The target is a lipocalin-like domain-containing protein from the bacterial order Cytophagales, and the sequence shown may be only one domain of it. Lipocalin folds are typically small beta barrels, many of which carry greasy small molecules.

Target sequence: MSASHTWAQTGPAKKAQQLTPYELLQGVWATSKEENAVFWVRGSSLYYTDFQDTPVRYSITASKLTIYNEGTPSTSRIKKLTKDSLVYVNEFGFVGRMYKRK

The binder is an antibody Fv, a heavy-chain variable domain paired with a light-chain one. Residue numbers simply count along each chain, not by an antibody numbering scheme.

Starting binder, heavy chain then light chain: VH: QVQLVQSGAEVKKPGSSVKVSCKASGGTFSNYLVGWVRQAPGQGLEWVGSVLLLVRGRNYARKFQGRVTITADKSSNIAYMELTSLRFEDTAVYYCARFGGVRVKDGDSEPYGIMVVWGQGTTVTVSS VL: QSALTQPPSASGSPGQSVTISCTGTYNDSGEIEPVSWYQQHAGKVPKLMIFEDNKRPSGVPDRFSGSKSGNTASLTVSGLQAEDEADYYCSSVDDSIDEAVFGGGTKLTVL

In silico complex, binder last:
Amino acid sequence: MSASHTWAQTGPAKKAQQLTPYELLQGVWATSKEENAVFWVRGSSLYYTDFQDTPVRYSITASKLTIYNEGTPSTSRIKKLTKDSLVYVNEFGFVGRMYKRK
Amino acid sequence: QVQLVQSGAEVKKPGSSVKVSCKASGGTFSNYLVGWVRQAPGQGLEWVGSVLLLVRGRNYARKFQGRVTITADKSSNIAYMELTSLRFEDTAVYYCARFGGVRVKDGDSEPYGIMVVWGQGTTVTVSS
Amino acid sequence: QSALTQPPSASGSPGQSVTISCTGTYNDSGEIEPVSWYQQHAGKVPKLMIFEDNKRPSGVPDRFSGSKSGNTASLTVSGLQAEDEADYYCSSVDDSIDEAVFGGGTKLTVL
């Protein structure tokens, strides 16, 4: 086991289904469950529905989502991220709400 | 470089509607959030709502729920705010603003460029 | 009134420092949500001075600084100049309703 990999099983069996922010963000997102998707995330790339040919990069932690749009990166504080919901507040105080499509 | 030009002043009767436009020139709305702020005479600033075009995200202040619609057209670089069922207290200057910066230099020492660009404001007067 | 409370006025003489407060409600972490500060001269459009509590956009003089402690944010204007006479608004999220709000504004007078 390499030193850079925390393969040691410190309590993971009881929490094996707890997903990282990266994993929770994967999928297709819309502004409501009834509306068409507006972006999707696959791996380290984010695809806007209206701009599918120009995916952007992002980074994510438990508390922050940064999208590297053309120009200055857009950083938001994550208020909620679950397998099917995302609530964020951007650096100017605007609140966004997204729902994952199945 | 980027300028936001709003539509002209409006005089409206109570119960009618107004639609204010905000056009970006020398830049675009497509990667940015567009916010709408109003200011009644002698009063402070007040958020009306916003749109993030890339994800069609819209957020309206609760005070305006049901009476406001904020949209943007990526192809024309025009954002709109429509307010219906106008009341005397809706008399205000309505501002659009584009939120989000652009890099001023490649690989630069200035991580934060111009973060907000404002339109000149649109005066809406509700009068009988 | 607004969920963000500002003093209605503040004043100082040229060269002094003035601090304008902005008090809100606590979020789930026991702090006010990130705060922005806007300056507005009479008859002019607003200008963003501070975002994310303490960050200055390009073109804002470094004599404008922001800070936050608990549920209170502060804008400090040091080396006060006549051109700093304006209205100042804080903005943040009212955590009880998840909505962006402005404070009531502070009229800064340079004596």
């Amino acid at each position: 086991m390499s030193a850079s990999h925390t393969w040691a099983q410190t309590g993971p069996a009881k929490k094996a289904q707890q997903l990282t922010p990266y994993e929770l963000l994967q999928g297709v997102w819309a502004t409501s469950k009834e509306e068409n998707a507006v972006f999707w995330v696959r791996g380290s790339s984010l695809y806007y529905t209206d701009f599918q040919d120009t995916p952007v990069r992002y980074s994510i932690t438990a508390s922050k989502l940064t999208i590297y749009n053309e120009g200055t990166p857009s950083t938001s504080r994550i208020k909620k991220l679950t397998k099917d919901s995302l609530v964020y507040v951007n650096e100017f105080g605007f609140v966004g709400r997204m729902y994952k499509r199945k | 470089q980027v300028q936001l030009v709003q539509s002209g002043a409006e005089v409206k009767k109570p119960g009618s509607s107004v639609k204010v436009s905000c056009k970006a020139s020398g830049g675009t709305f497509s990667n940015y959030l567009v916010g709408w702020v109003r200011q009644a005479p002698g009063q402070g600033l007040e958020w009306v709502g916003s749109v993030l075009l890339l994800v069609r995200g819209r957020n309206y202040a609760r005070k305006f729920q049901g009476r406001v619609t904020i949209t943007a057209d990526k192809s024309s670089n025009i954002a709109y705010m429509e307010l219906t069922s106008l009341r005397f207290e809706d008399t205000a200057v309505y501002y659009c603003a584009r939120f989000g910066g652009v890099r001023v230099k490649d690989g630069d020492s200035e991580p934060y460029g111009i973060m907000v660009v404002w339109g000149q404001g649109t005066t809406v007067t509700v009068s009988s | 009134q607004s969920a963000l409370t500002q003093p209605p006025s503040a004043s100082g003489s040229p060269g002094q420092s003035v601090t304008i407060s902005c008090t809100g409600t606590y979020n789930d972490s026991g702090e006010i949500e990130p705060v922005s500060w806007y300056q507005q001269h009479a008859g002019k459009v607003p200008k963003l001075m501070i975002f994310e509590d303490n960050k200055r956009p390009s073109g804002v003089p470094d004599r404008f600084s922001g800070s936050k402690s608990g549920n209170t944010a502060s804008l400090t204007v040091s080396g006060l100049q006549a051109e700093d006479e304006a209205d100042y608004y804080c903005s943040s999220v009212d955590d009880s309703i998840d909505e962006a709000v402005f404070g009531g504004g502070t009229k800064l007078t340079v004596l």

The site is a patch of strands and the loops joining them. Target F92 and F94 offer exposed aromatic surface, with V89 and V95 close by in sequence. Target Y48, I67 and Y88 add more apolar surface. Charge is divided: target E35 and D50 are acidic, while R77, K79 and R97 are basic. In the starting model, the heavy chain covers much of the aromatic surface, and acidic light-chain residues face R77 and K79.

Nothing here was measured in a laboratory: the structures are computed, and each effect is called from a prediction model's own confidence in the interface. At every step the question is how a substitution compares with the parent, meaning the best design so far.

## Step 1: heavy-chain L52F + light-chain S36D

Q: Heavy-chain L52, in CDR-H2, makes only slight contact with target Y88. Light-chain S36, in CDR-L1, grazes target E91 and F92. One substitution adds an aromatic ring, the other a negative charge. Would one anticipate the L52F + S36D variant to bind the target less well than the parent?

A: Yes, weaker binding is predicted. The model no longer settles on a reliable placement for the binder, so there are no new contacts to interpret. The added charge near target E91 could be unfavorable, but the two substitutions came together and neither can be blamed alone. The parent remains the starting design.

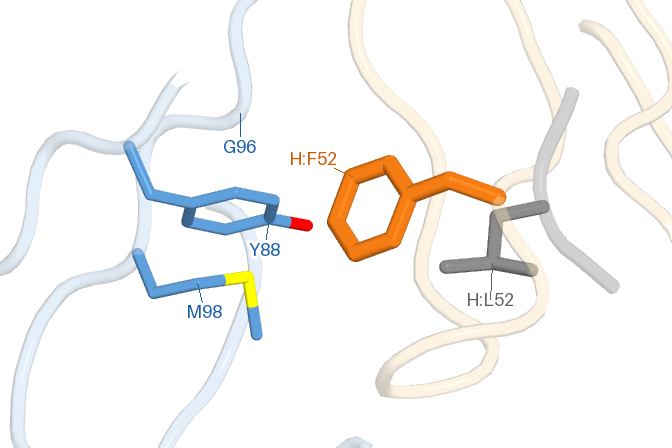
Heavy-chain L52F, with the old side chain in gray, the new one in orange and target residues Y88, G96 and M98 in blue. Dashes in these pictures mark polar contacts in a single prediction; some don't hold up in repeat predictions, and the text doesn't count them.

## Step 2: heavy-chain Y32S

Q: Heavy-chain Y32, in CDR-H1, has no steady contact with the target. Serine removes its large aromatic ring. Does the Y32S variant retain less predicted affinity for the target than the parent?

A: No, it is predicted to retain about the same. S32 makes no steady contact either, which fits a side chain that was contributing little directly. Elsewhere, heavy-chain V55 gains target M98, while heavy-chain K74 loses F51 and light-chain L48 loses F92. The parent is unchanged.

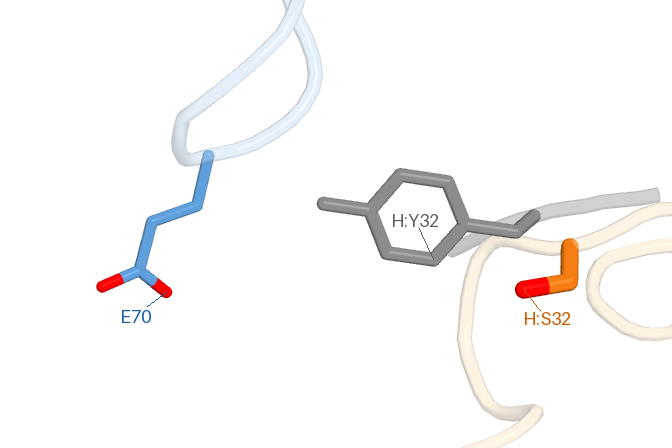
Heavy-chain Y32S, drawn with target residue E70.

## Step 3: heavy-chain L54W

Q: Heavy-chain L54, in CDR-H2, rests against target Y48 and F51. Tryptophan is larger and aromatic. How would one characterise the predicted binding outcome of L54W?

A: Unchanged binding, as far as the prediction can tell. W54 still lies against Y48 but no longer makes steady contact with F51. One apolar side chain has replaced another, and the extra size brings no evident gain in contact. The parent stays as it was.

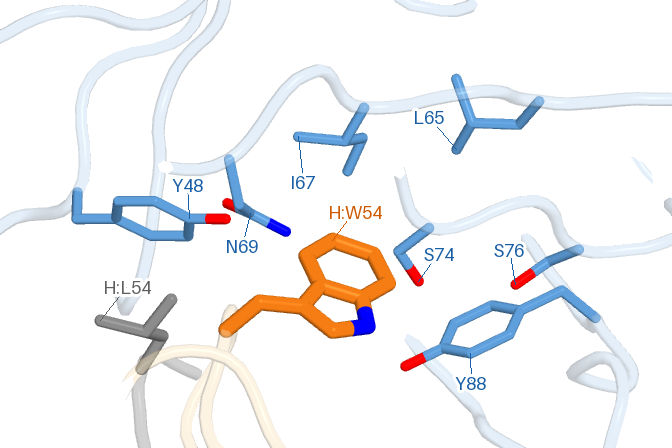
Heavy-chain L54W, drawn with target residues Y48, L65, I67, N69, S74, S76 and Y88.

## Step 4: heavy-chain L52D

Q: Back to heavy-chain L52 and its slight contact with target Y88. This time the replacement is aspartate, small and negatively charged. Would one anticipate the L52D variant to bind the target less well than the parent?

A: No, better binding is predicted. Yet D52 also only grazes Y88, and heavy-chain K74 loses its contact with target F51. The listed contacts therefore do not explain the gain. L52D is carried forward, and the design containing it becomes the parent.

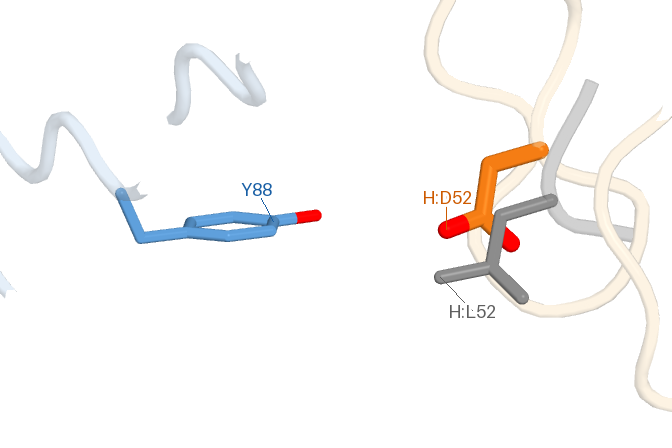
Heavy-chain L52D, drawn with target residue Y88.

## Step 5: heavy-chain R56S

Q: Heavy-chain R56, in CDR-H2, forms a salt bridge with target D50. Serine is short and uncharged, so it cannot keep that pairing. Does the R56S variant retain less predicted affinity than the parent?

A: No, it is predicted to retain about the same. S56 has only a light touch on target T31, and the salt bridge is gone. This charge pair may therefore add little to the predicted interface overall. The parent still carries R56.

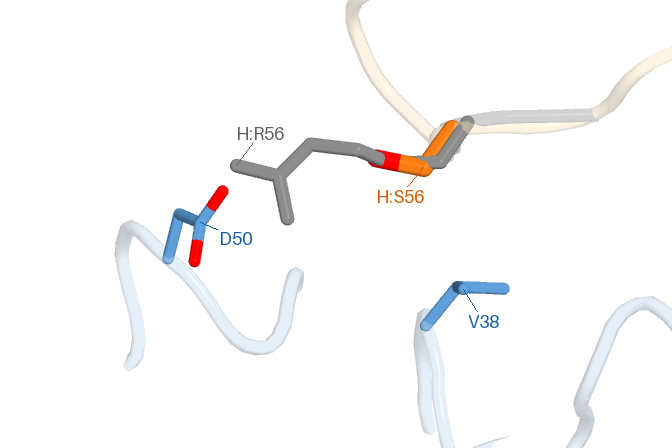
Heavy-chain R56S, drawn with target residues V38 and D50.

## Step 6: heavy-chain G100M + M115L

Q: Both positions are in CDR-H3. Heavy-chain G100 brushes target F92, while M115 has no steady contact in the current parent. How would one characterise the predicted binding outcome of G100M + M115L?

A: Unchanged binding is predicted. M100 still only brushes F92, and L115 remains without steady contact. Around them, heavy-chain N31 gains a hydrogen bond and packing with target N69, and L33 gains F92. Against that, light-chain P34 loses R77 and E52 loses E91. A longer side chain at position 100 reaches no better contact here, and the pair is not carried forward.

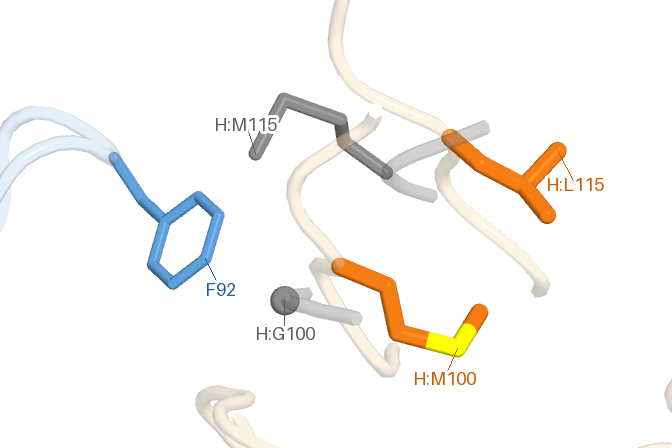
Heavy-chain G100M + M115L, drawn with target residue F92.

## Step 7: heavy-chain G100A

Q: The same glycine, with its marginal contact to target F92, now gains just a methyl group. Would one anticipate the G100A variant to bind the target less well than the parent?

A: No, comparable binding is predicted. A100 touches F92 as lightly as glycine did. Heavy-chain L33 picks up F92, and light-chain E52 loses E91. The change in size is small and so is its direct effect on contact. The parent is still the starting design plus L52D.

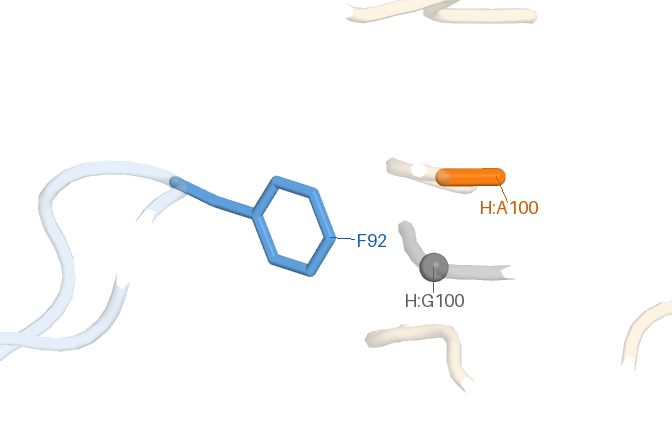
Heavy-chain G100A, drawn with target residue F92.

## Step 8: heavy-chain S30R + light-chain A100N

Q: Heavy-chain S30, in CDR-H1, has no steady target contact. Light-chain A100, in CDR-L3, just touches target G93. Arginine brings length and charge; asparagine brings a polar group able to hydrogen bond. Does the S30R + A100N variant retain less predicted affinity than the parent?

A: No, it is predicted to hold more. R30 now lies against target F51. The N100 side chain hydrogen bonds to the backbone of target G93 and V95 and also packs against F94. Heavy-chain S50 loses F94, and light-chain E52 loses E91. The new contacts plausibly help, but the gain belongs to the pair and cannot be divided. Both substitutions join the parent.

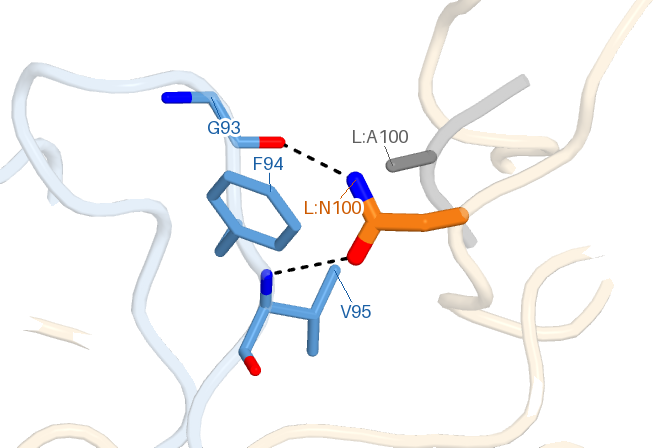
Light-chain A100N, drawn with target residues G93, F94 and V95.

## Step 9: heavy-chain G57K + N59S

Q: In CDR-H2, the backbone of heavy-chain G57 hydrogen bonds to target Y88. Nearby N59 packs against V95 and hydrogen bonds to R97. How would one characterise the predicted binding outcome of G57K + N59S?

A: Severely impaired binding is predicted. K57 does gain contacts, with target T31, G96, R97 and M98, but S59 keeps only a trace of V95. The hydrogen bond from G57 to Y88 disappears, as does that of heavy-chain D52 to Y88, and V55 loses I67 and Y88. Gains elsewhere, including a salt bridge from light-chain D98 to R97, do not rescue the prediction. Bulk in place of glycine may disturb this loop, though the loss of N59 may matter too. Neither substitution is kept.

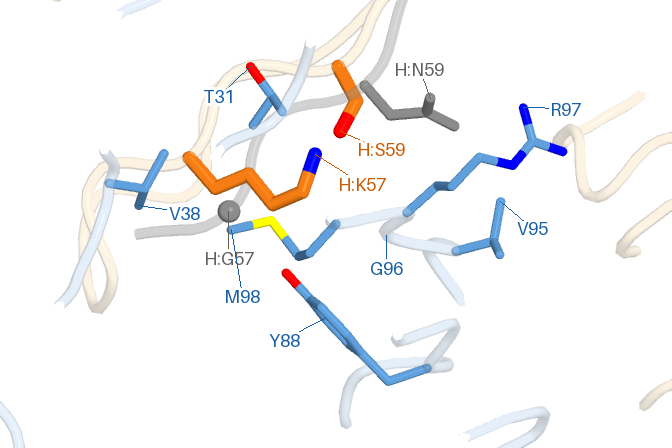
Heavy-chain G57K + N59S, with the old binder laid onto the new pose and target residues T31, V38, Y88, V95, G96, R97 and M98 drawn.

## Step 10: heavy-chain V55A + R103Q

Q: Heavy-chain V55, in CDR-H2, packs against target I67 and Y88. Heavy-chain R103, in CDR-H3, barely reaches T72. Would one anticipate the V55A + R103Q variant to bind the target less well than the parent?

A: Yes, much weaker binding is predicted. A55 keeps Y88 but loses I67, and Q103 has no steady contact. Alanine's smaller apolar surface is a likely contributor, but R103Q came with it, so the share of each is unknown. The parent keeps V55 and R103.

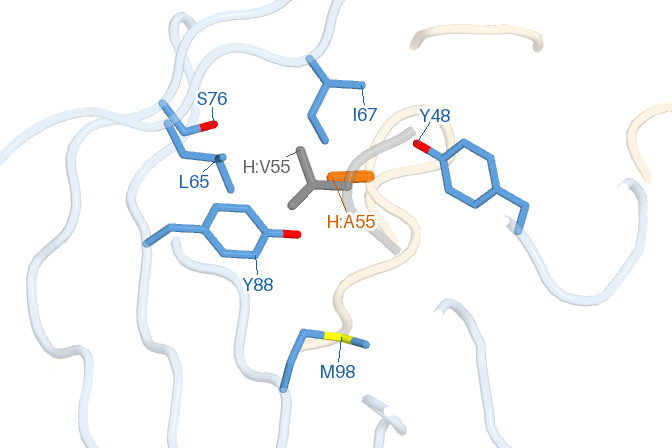
Heavy-chain V55A, drawn with target residues Y48, L65, I67, S76, Y88 and M98.

## Step 11: heavy-chain V102I + I114P

Q: Both residues are in CDR-H3. Heavy-chain V102 lightly touches target T72, and I114 packs against F92. Does the V102I + I114P variant retain less predicted affinity than the parent?

A: No, it is predicted to hold more. Surprisingly, neither I102 nor P114 makes steady contact with the target. The contacts do not account for the improvement, nor do they show which substitution matters. Both are carried forward.

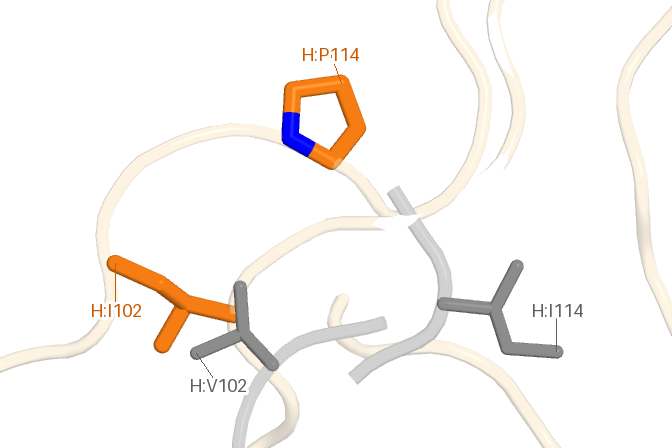
Heavy-chain V102I + I114P, with the old binder laid onto the new pose and no target residue close enough to be drawn.

## Step 12: light-chain V93S

Q: Light-chain V93, in CDR-L3, packs against target V89 and V95. Serine is slightly smaller and polar. How would one characterise the predicted binding outcome of V93S?

A: Severely impaired binding is predicted. S93 only skims V89, G93 and V95. Light-chain N100 loses its hydrogen bond to the backbone of G93, light-chain D98 loses packing on K79, and heavy-chain N59 loses its hydrogen bond to R97. A new backbone hydrogen bond from light-chain D95 to K79 does not compensate. A polar group probably suits this valine-lined spot poorly. V93 stays in the parent.

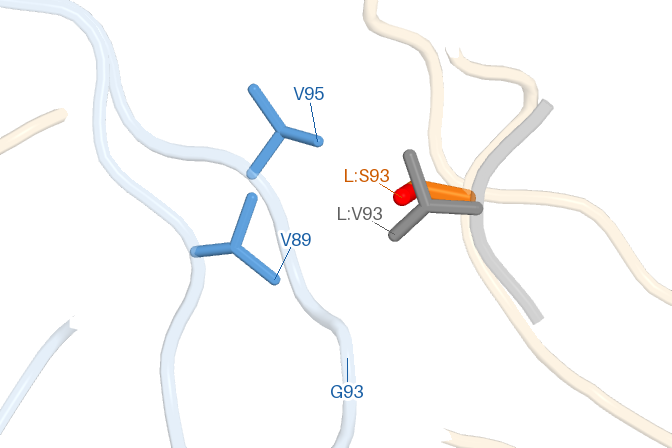
Light-chain V93S, drawn with target residues V89, G93 and V95.

## Step 13: heavy-chain G57W

Q: Heavy-chain G57 returns, its backbone hydrogen bonded to target Y88. Now it alone is replaced, by a large aromatic residue. Would one anticipate the G57W variant to bind the target less well than the parent?

A: Yes, much weaker binding is predicted. The binder shifts on the target, and W57 makes only faint contact with T31, Y88, V95, R97 and M98. The hydrogen bonds of G57 and D52 to Y88 are lost, along with that from the L54 backbone to Y48 and V55's packing on I67. Tryptophan is probably too bulky here. The parent retains glycine.

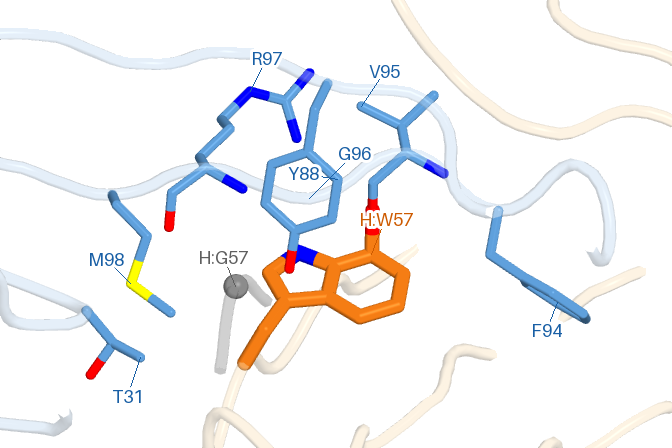
Heavy-chain G57W, drawn with target residues T31, Y88, F94, V95, G96, R97 and M98.

## Step 14: light-chain E31D

Q: Light-chain E31, in CDR-L1, has no steady target contact. Aspartate keeps the negative charge on a shorter side chain. Does the E31D variant retain less predicted affinity than the parent?

A: No, it is predicted to hold more. D31 has no steady contact either, so the interface offers no direct explanation. The substitution is carried forward.

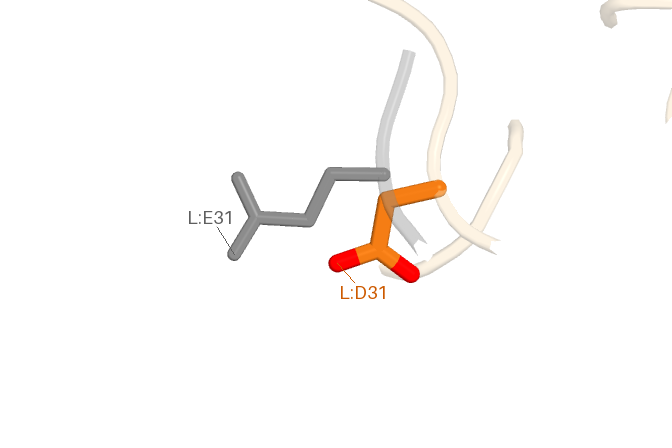
Light-chain E31D, with no target residue close enough to be drawn.

## Step 15: heavy-chain F99Y

Q: Heavy-chain F99, in CDR-H3, packs against target F92 and F94. Tyrosine keeps the ring and adds a hydroxyl. How would one characterise the predicted binding outcome of F99Y?

A: Severely impaired binding is predicted. Y99 still packs against F92 and F94, and adds G93, but the binder shifts. Heavy-chain N31 loses its hydrogen bond to N69, W47 loses F94, and D52 loses its hydrogen bond to Y88. New contacts from D52 and L54 do not offset this. The added polar group may fit poorly in aromatic surroundings. The parent keeps F99.

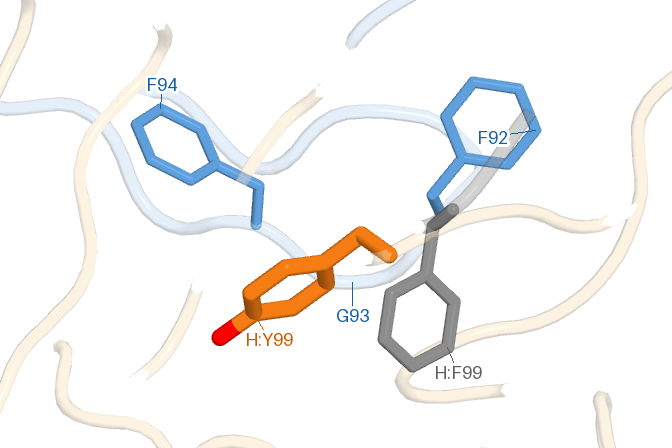
Heavy-chain F99Y, drawn with target residues F92, G93 and F94.

## Where the steps lead

The best design overall is the parent left standing after F99Y. It carries heavy-chain S30R, L52D, V102I and I114P, with light-chain E31D and A100N, and is predicted to bind far better than the starting design.

Final binder, heavy chain then light chain: VH: QVQLVQSGAEVKKPGSSVKVSCKASGGTFRNYLVGWVRQAPGQGLEWVGSVDLLVRGRNYARKFQGRVTITADKSSNIAYMELTSLRFEDTAVYYCARFGGIRVKDGDSEPYGPMVVWGQGTTVTVSS VL: QSALTQPPSASGSPGQSVTISCTGTYNDSGDIEPVSWYQQHAGKVPKLMIFEDNKRPSGVPDRFSGSKSGNTASLTVSGLQAEDEADYYCSSVDDSIDENVFGGGTKLTVL

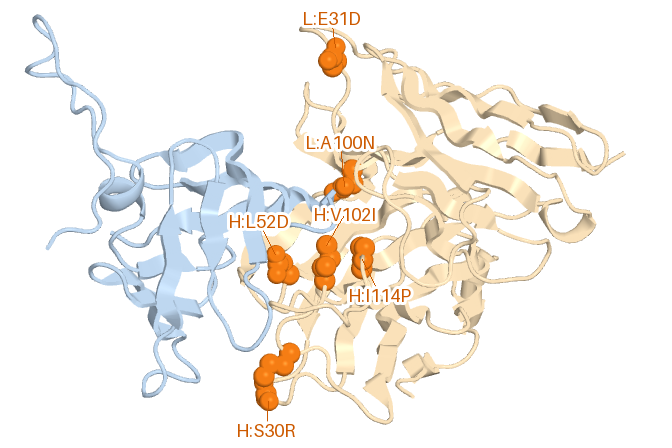
The whole final complex, with the target in pale blue, the binder in pale orange and the side chains that differ from the start as orange spheres.

## What this target wants from a binder

Q: Which positions carry the interface, and what does each need?

A: The predictions favor an apolar aromatic at heavy-chain 99, against target F92 and F94, and a small apolar residue at light-chain 93, against V89 and V95. Even the modest polar changes tried there are costly. At heavy-chain 57 they favor glycine: tryptophan alone is predicted to be very harmful, and lysine fares as badly in company with N59S. Valine at heavy-chain 55 looks valuable against I67 and Y88, though its test was shared with R103Q.

Aspartate is favored over leucine at heavy-chain 52, and in the final model it hydrogen bonds to Y88. Arginine at heavy-chain 30 and asparagine at light-chain 100 are favored as a pair. Light-chain E33, D95 and D98 form salt bridges with the basic target residues R77 and K79, a sensible match of charge that no step tested.

Q: What should a designer avoid, and where is there freedom?

A: Avoid bulk at heavy-chain 57 and added polarity at heavy-chain 99 or light-chain 93. Heavy-chain 32, 54, 56 and 100 tolerated the changes tried, at least in the parents of the time. Finally, contacts alone are an incomplete guide: L52D, V102I + I114P and E31D all improve the prediction without a clear contact to explain why.